The target is a DUF3509 domain-containing protein from the Pseudomonadaceae, or possibly one domain of it. Its binding site spans one face of a helix, a neighbouring beta strand and several loops. The binder is a 119-residue nanobody, numbered sequentially along its chain rather than by an antibody scheme.

Target sequence: MTTPITRNTAMRLASEAFVPYGCKVRSHEADDSFSLTVHDLQGQVVLSIENIQSTQYANPLRLAGVIGQARADLQRQGRNLDPWAMPFIPDPEVLPEAPPVY

Starting nanobody: QVQLVESGGGLVQPGGSLRLSCAASGSLSSISIMGWYRQAPGEQRESVASMTSGGIANYADSVKGRFTISRDNAKNTVALQMNSLKPEDTAVYYCHADEPGPGEMTYYWGQGTQVTVSS

All structures and binding outcomes here were computed, and none was measured.

In the starting model, the nanobody's CDR3 loop ran alongside the target's strand. Binder residues G103, M105 and Y107 made backbone hydrogen bonds with target S27, V25 and C23, respectively, while framework residues rested on target E16, V19 and P20. Each step below changed the binder, starting from the best design so far.

## Step 1: T106->Y and Y108->S

With T106->Y and Y108->S in CDR3, the nanobody was predicted to bind more weakly. T106 had packed against target K24, and Y108 had grazed target H39. The variant could not be placed reliably, so its contacts offered no explanation.

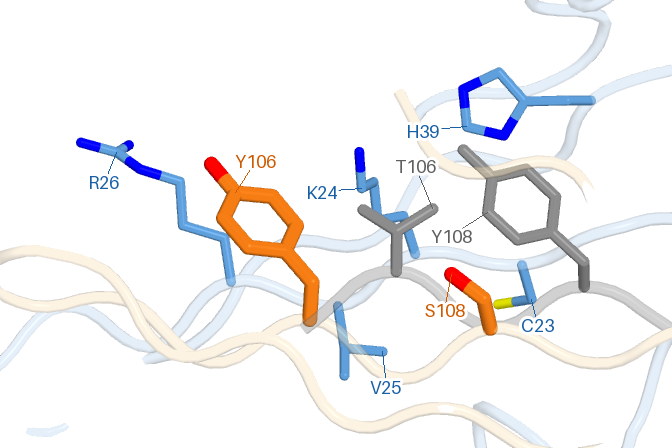
T106->Y and Y108->S near target K24 and H39, with old side chains gray, new ones orange and target residues blue. Throughout, dashed lines are the polar contacts of just the one model drawn; some don't hold up in repeat predictions, and the text doesn't count them.

## Step 2: M105->W and Y107->W

The calculation disfavored M105->W with Y107->W. M105 had touched the target's Y102, and Y107 had lain against target S15 and V25. No dependable binding mode emerged. Two tryptophans may have been too bulky where the backbones paired.

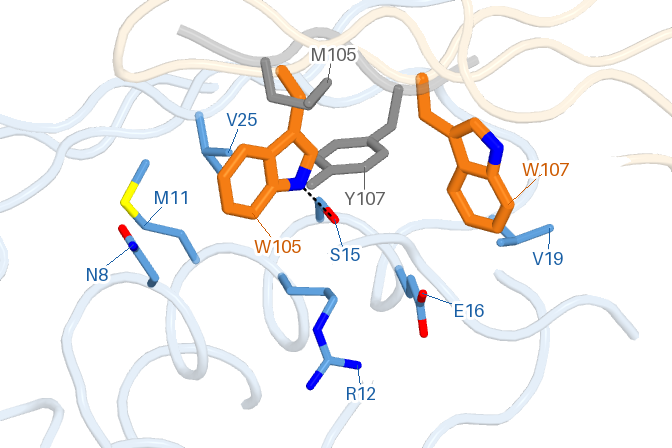
M105->W and Y107->W near target R12, S15 and V25.

## Step 3: T106->F and Y108->T

Predicted affinity decreased with T106->F and Y108->T, and the orientation became uncertain. As in step 1, a ring replaced the threonine beside target K24 while position 108 shrank, so either change could have been responsible.

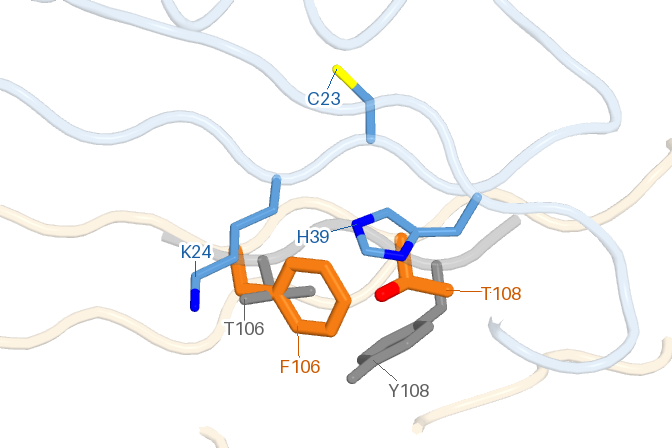
T106->F and Y108->T near target K24 and H39.

## Step 4: I33->T and T106->Y

Combining I33->T in CDR1 with T106->Y was predicted to destabilize the complex. Although the variant's geometry was unresolved, I33 had made no lasting contact with the target, which pointed suspicion toward the ring at 106.

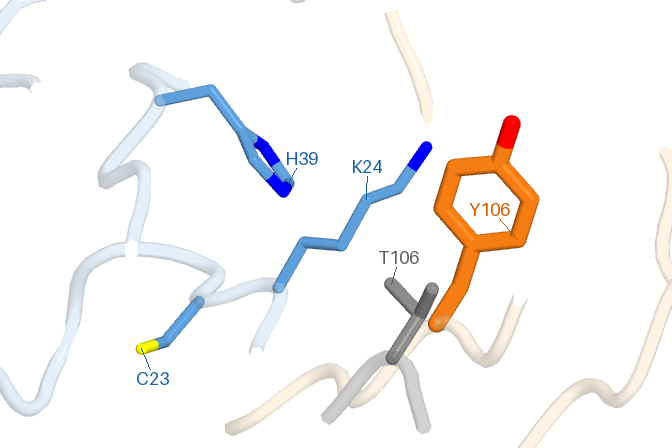
T106->Y laid onto the earlier pose, near target C23, K24 and H39.

## Step 5: G103->Q

G103->Q left predicted affinity about the same and was not kept. Glycine had hydrogen-bonded to target S27 through its backbone, whereas glutamine only brushed R26 and S27. The contacts did not explain why that loss cost so little.

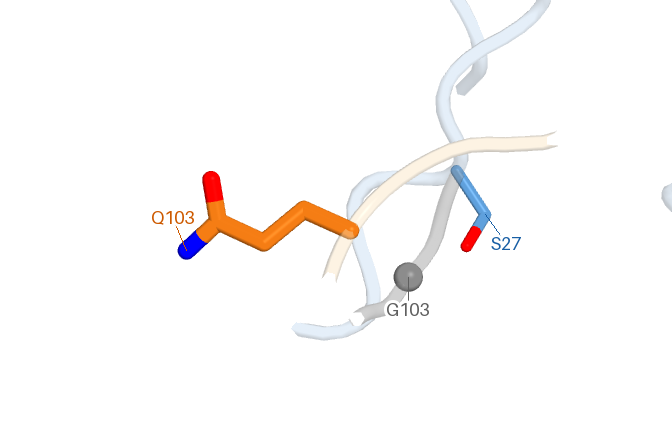
G103->Q beside target S27.

## Step 6: Y107->D and Y108->V

The variant carrying Y107->D and Y108->V was predicted to bind more weakly. Its placement was unclear, but aspartate would have put a short, charged side chain where a ring had covered target S15 and V25.

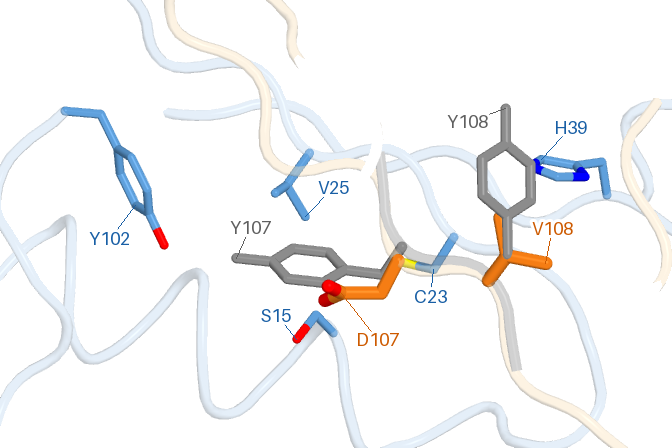
Y107->D and Y108->V laid onto the earlier pose, near target S15, V25 and H39.

## Step 7: E104->Y and Y107->L

E104->Y together with Y107->L was disfavored by the calculation. Binder E104 had packed against target K24 and R26, forming a salt bridge with K24. No trustworthy arrangement was found, though losing an acid beside two basic residues was a plausible cost.

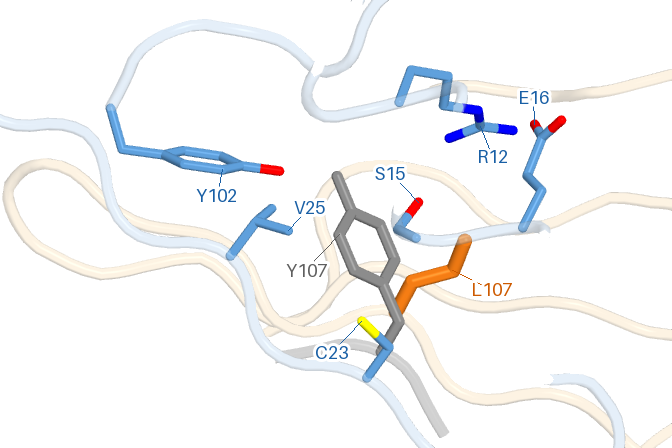
Y107->L near target S15, E16 and V25.

## Step 8: E104->D and Y107->E

For E104->D and Y107->E, predicted affinity fell. Position 104 kept its charge but lost reach toward target K24, while 107 became acidic. Without a settled model, the two effects could not be separated.

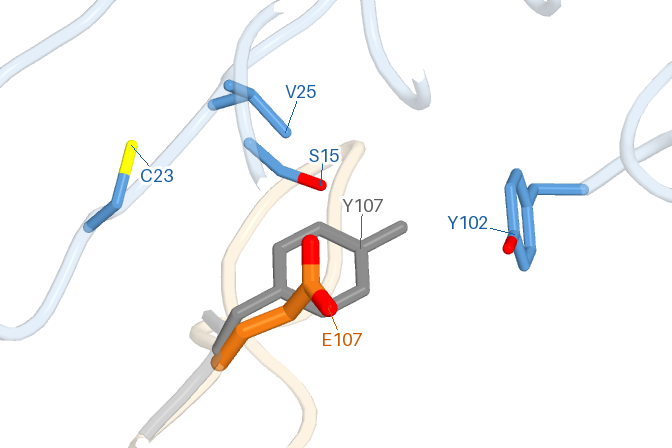
Y107->E laid onto the earlier pose, near target S15, C23 and V25.

## Step 9: G103->S and M105->F

The pair G103->S and M105->F was predicted to destabilize the complex. Both original residues had bonded to the target strand, and the variant had no clear position on it. As in step 2, a rigid ring may have fitted poorly in place of flexible methionine.

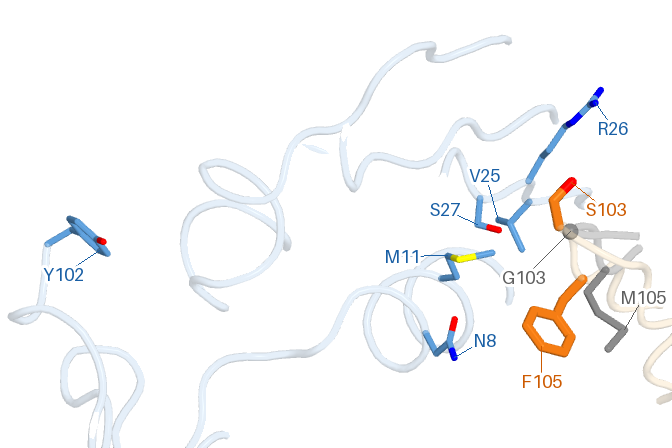
G103->S and M105->F near target M11, V25 and S27.

## Step 10: Y107->E

On its own, Y107->E lowered predicted affinity, so it could have accounted for step 8. The docking was again uncertain. Besides giving up the ring's packing on target S15 and V25, glutamate may have been repelled by nearby target E16.

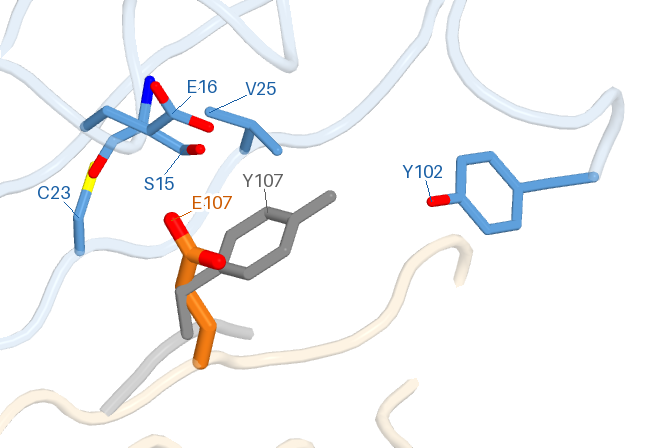
Y107->E laid onto the earlier pose, near target S15, E16 and V25.

## Step 11: Y108->L

The calculation was essentially indifferent to Y108->L, and the starting design stayed in place. The tyrosine's marginal contact with target H39 suggested there was little to lose, although the leucine variant could not be positioned with confidence.

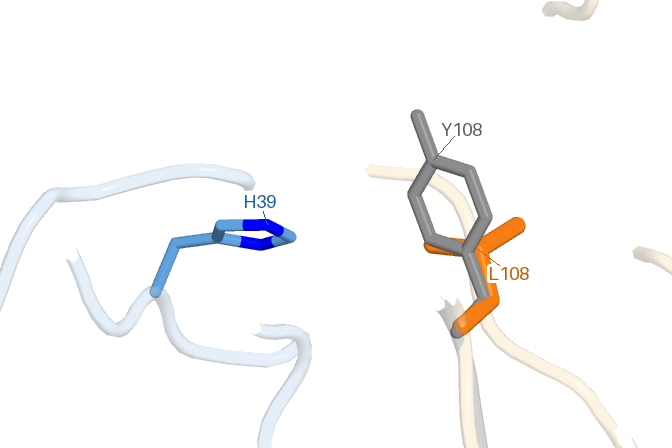
Y108->L laid onto the earlier pose, beside target H39.

## Step 12: G103->N and Y107->Q

With G103->N and Y107->Q, the nanobody was predicted to bind more tightly, and this became the best design so far. N103 kept the backbone bonds to target S27 and added a side-chain hydrogen bond to it. Q107 retained its contact with target S15 and backbone bond to C23, but no longer packed on V25.

The binder also shifted, bringing its M105 against target M11, R12 and V25. A slimmer, uncharged residue at 107 may have let the loop settle toward the helix, though neither replacement could be credited alone.

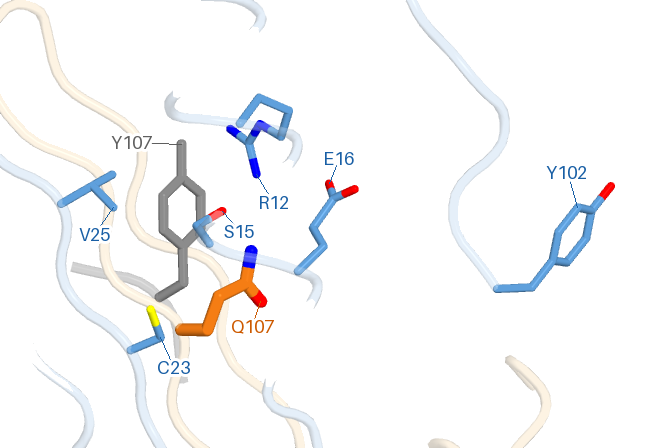
Y107->Q near target S15, C23 and V25.

## Step 13: M105->L

M105->L increased predicted affinity and was carried forward. Methionine had reached target N8, M11, R12 and V25. Leucine packed only on R12 and V25, keeping the backbone bond to V25, while binder Q107 gained a hydrogen bond to target S15. A compact hydrophobic side chain seemed to suit the space between helix and strand, despite its shorter reach.

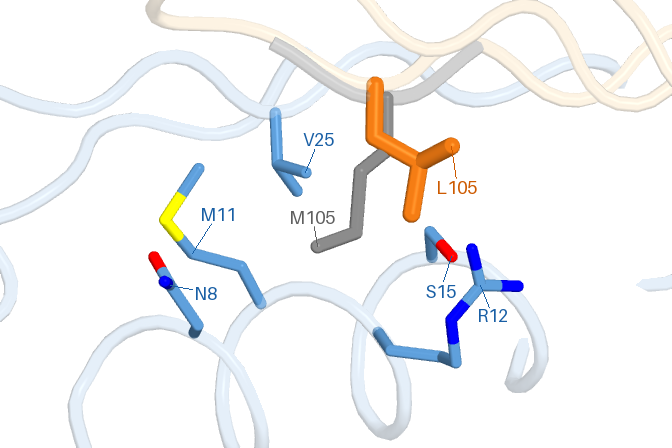
M105->L among target M11, R12, S15 and V25.

## Step 14: L105->T

L105->T was predicted to bind far more weakly, so leucine stayed. No reliable model of the complex remained. Smaller and more polar, threonine probably could not replace leucine's packing against target V25 and the hydrocarbon stem of R12.

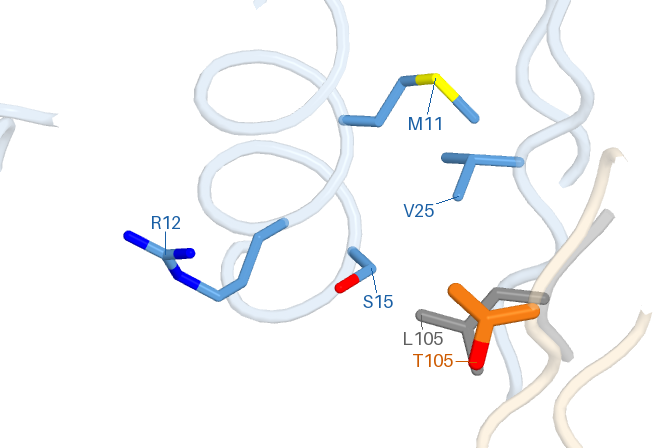
L105->T near target R12 and V25.

## Step 15: I31->D and D98->E

The calculation favored I31->D in CDR1 with D98->E in CDR3, and both were kept. Position 31 had no steady contact before or after. Binder D98 had by now formed a salt bridge with target R12, which E98 preserved while coming close to the like charge of target E16. The longer acid may have reached R12 more comfortably, but the contacts did not clearly explain the gain.

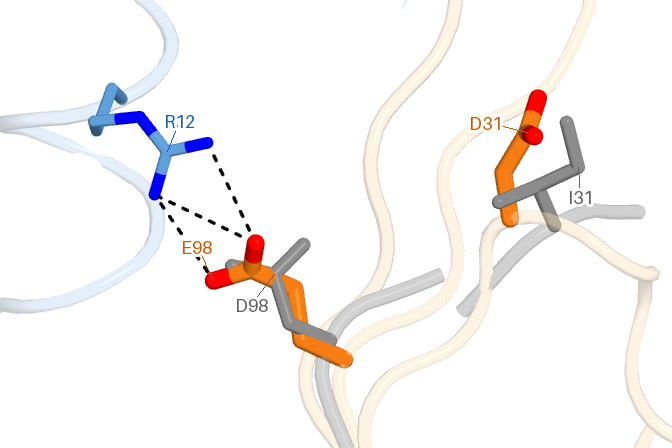
I31->D and D98->E, with target R12.

## Step 16: G101->S and Y108->D

G101->S and Y108->D, both in CDR3, were predicted to stabilize the complex and were adopted. Position 101 still made no persistent contact. Where tyrosine had only skimmed target H39, D108 hydrogen-bonded to it, a natural pairing of carboxylate and histidine. Binder Q1 also packed on H39, while N103 lost its side-chain bond to target S27. The bond to H39 was a likely contributor, though it was not tested separately.

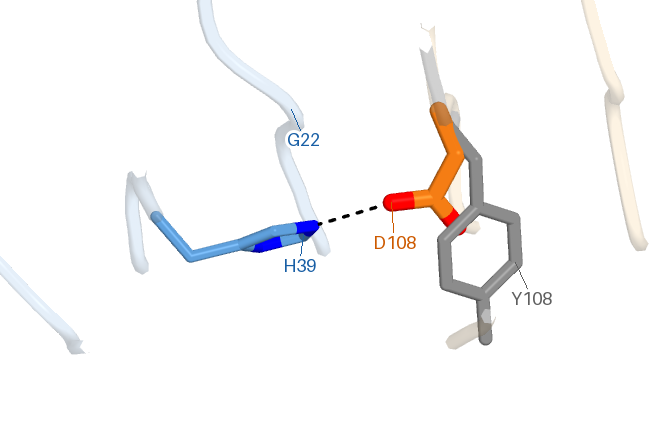
Y108->D near target G22 and H39.

## Step 17: E98->R and L105->I

Predicted affinity decreased with E98->R and L105->I. Arginine gave up the salt bridge to target R12 and found no stable partner. Isoleucine kept the backbone bond to target V25 but packed on M11 in place of V25. Binder N103 regained its side-chain bond to target S27, while E104 lost its packing on target R26. Either the charge reversal or the altered packing could have explained the decline.

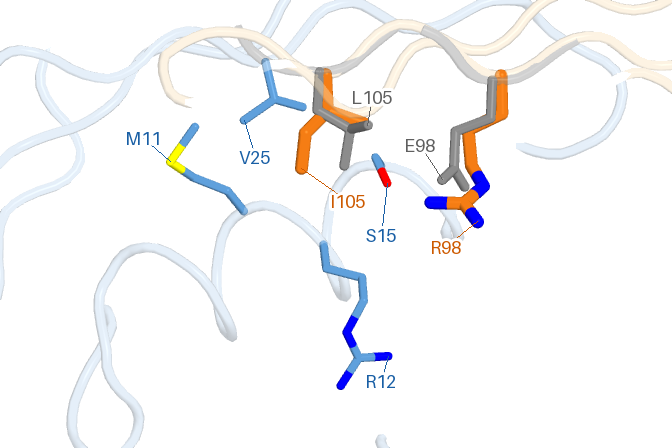
E98->R and L105->I near target M11, R12 and V25.

## Step 18: T106->Q

T106->Q was disfavored by the calculation. Glutamine kept the contact with target K24 and reached H39 too, but binder L105 lost its packing on target V25. Threonine's branched side chain suits an extended backbone, so it may have held this stretch in shape better than glutamine or the rings tried earlier.

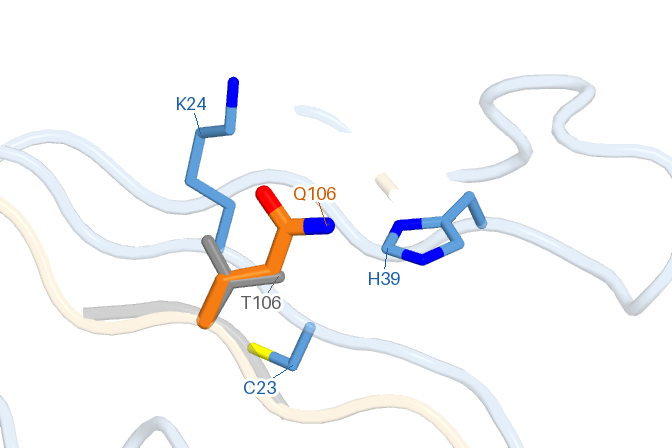
T106->Q near target C23, K24 and H39.

## The final design

The best design overall came from step 16 and carried I31->D, D98->E, G101->S, G103->N, M105->L, Y107->Q and Y108->D. It was predicted to bind far more tightly than the start, with a confidently modelled interface.

Final nanobody: QVQLVESGGGLVQPGGSLRLSCAASGSLSSDSIMGWYRQAPGEQRESVASMTSGGIANYADSVKGRFTISRDNAKNTVALQMNSLKPEDTAVYYCHAEEPSPNELTQDWGQGTQVTVSS

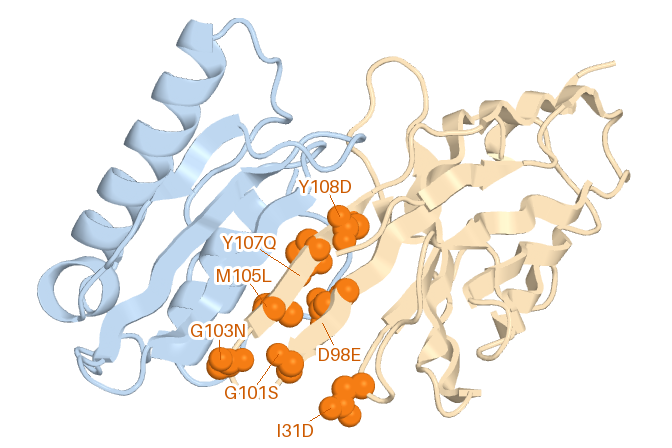
The whole final complex, with the target pale blue, the binder pale orange and side chains that differ from the start as orange spheres.

## What this target wants

The predictions favored a CDR3 that paired with the target's strand, with binder positions 103, 105 and 107 making backbone bonds to target S27, V25 and C23. On the helix side, they favored leucine at 105 against target R12, S15 and V25, and neutral glutamine at 107, which hydrogen-bonded to S15 and had arrived together with asparagine at 103. Threonine at 106 rested on target K24.

Acids flanked this core in the favored design: binder E98 met target R12, E104 finished in a salt bridge with R26, and D108 bonded to H39. The framework added binder R45 paired with target D82, and W109 on target V19 and P20.

The clearest replacements to avoid, each disfavored on its own, were threonine at 105, glutamine at 106 and glutamate at 107. Aromatic rings at 104, 105 or 106 and arginine at 98 also fared poorly in the calculation, though only alongside other changes.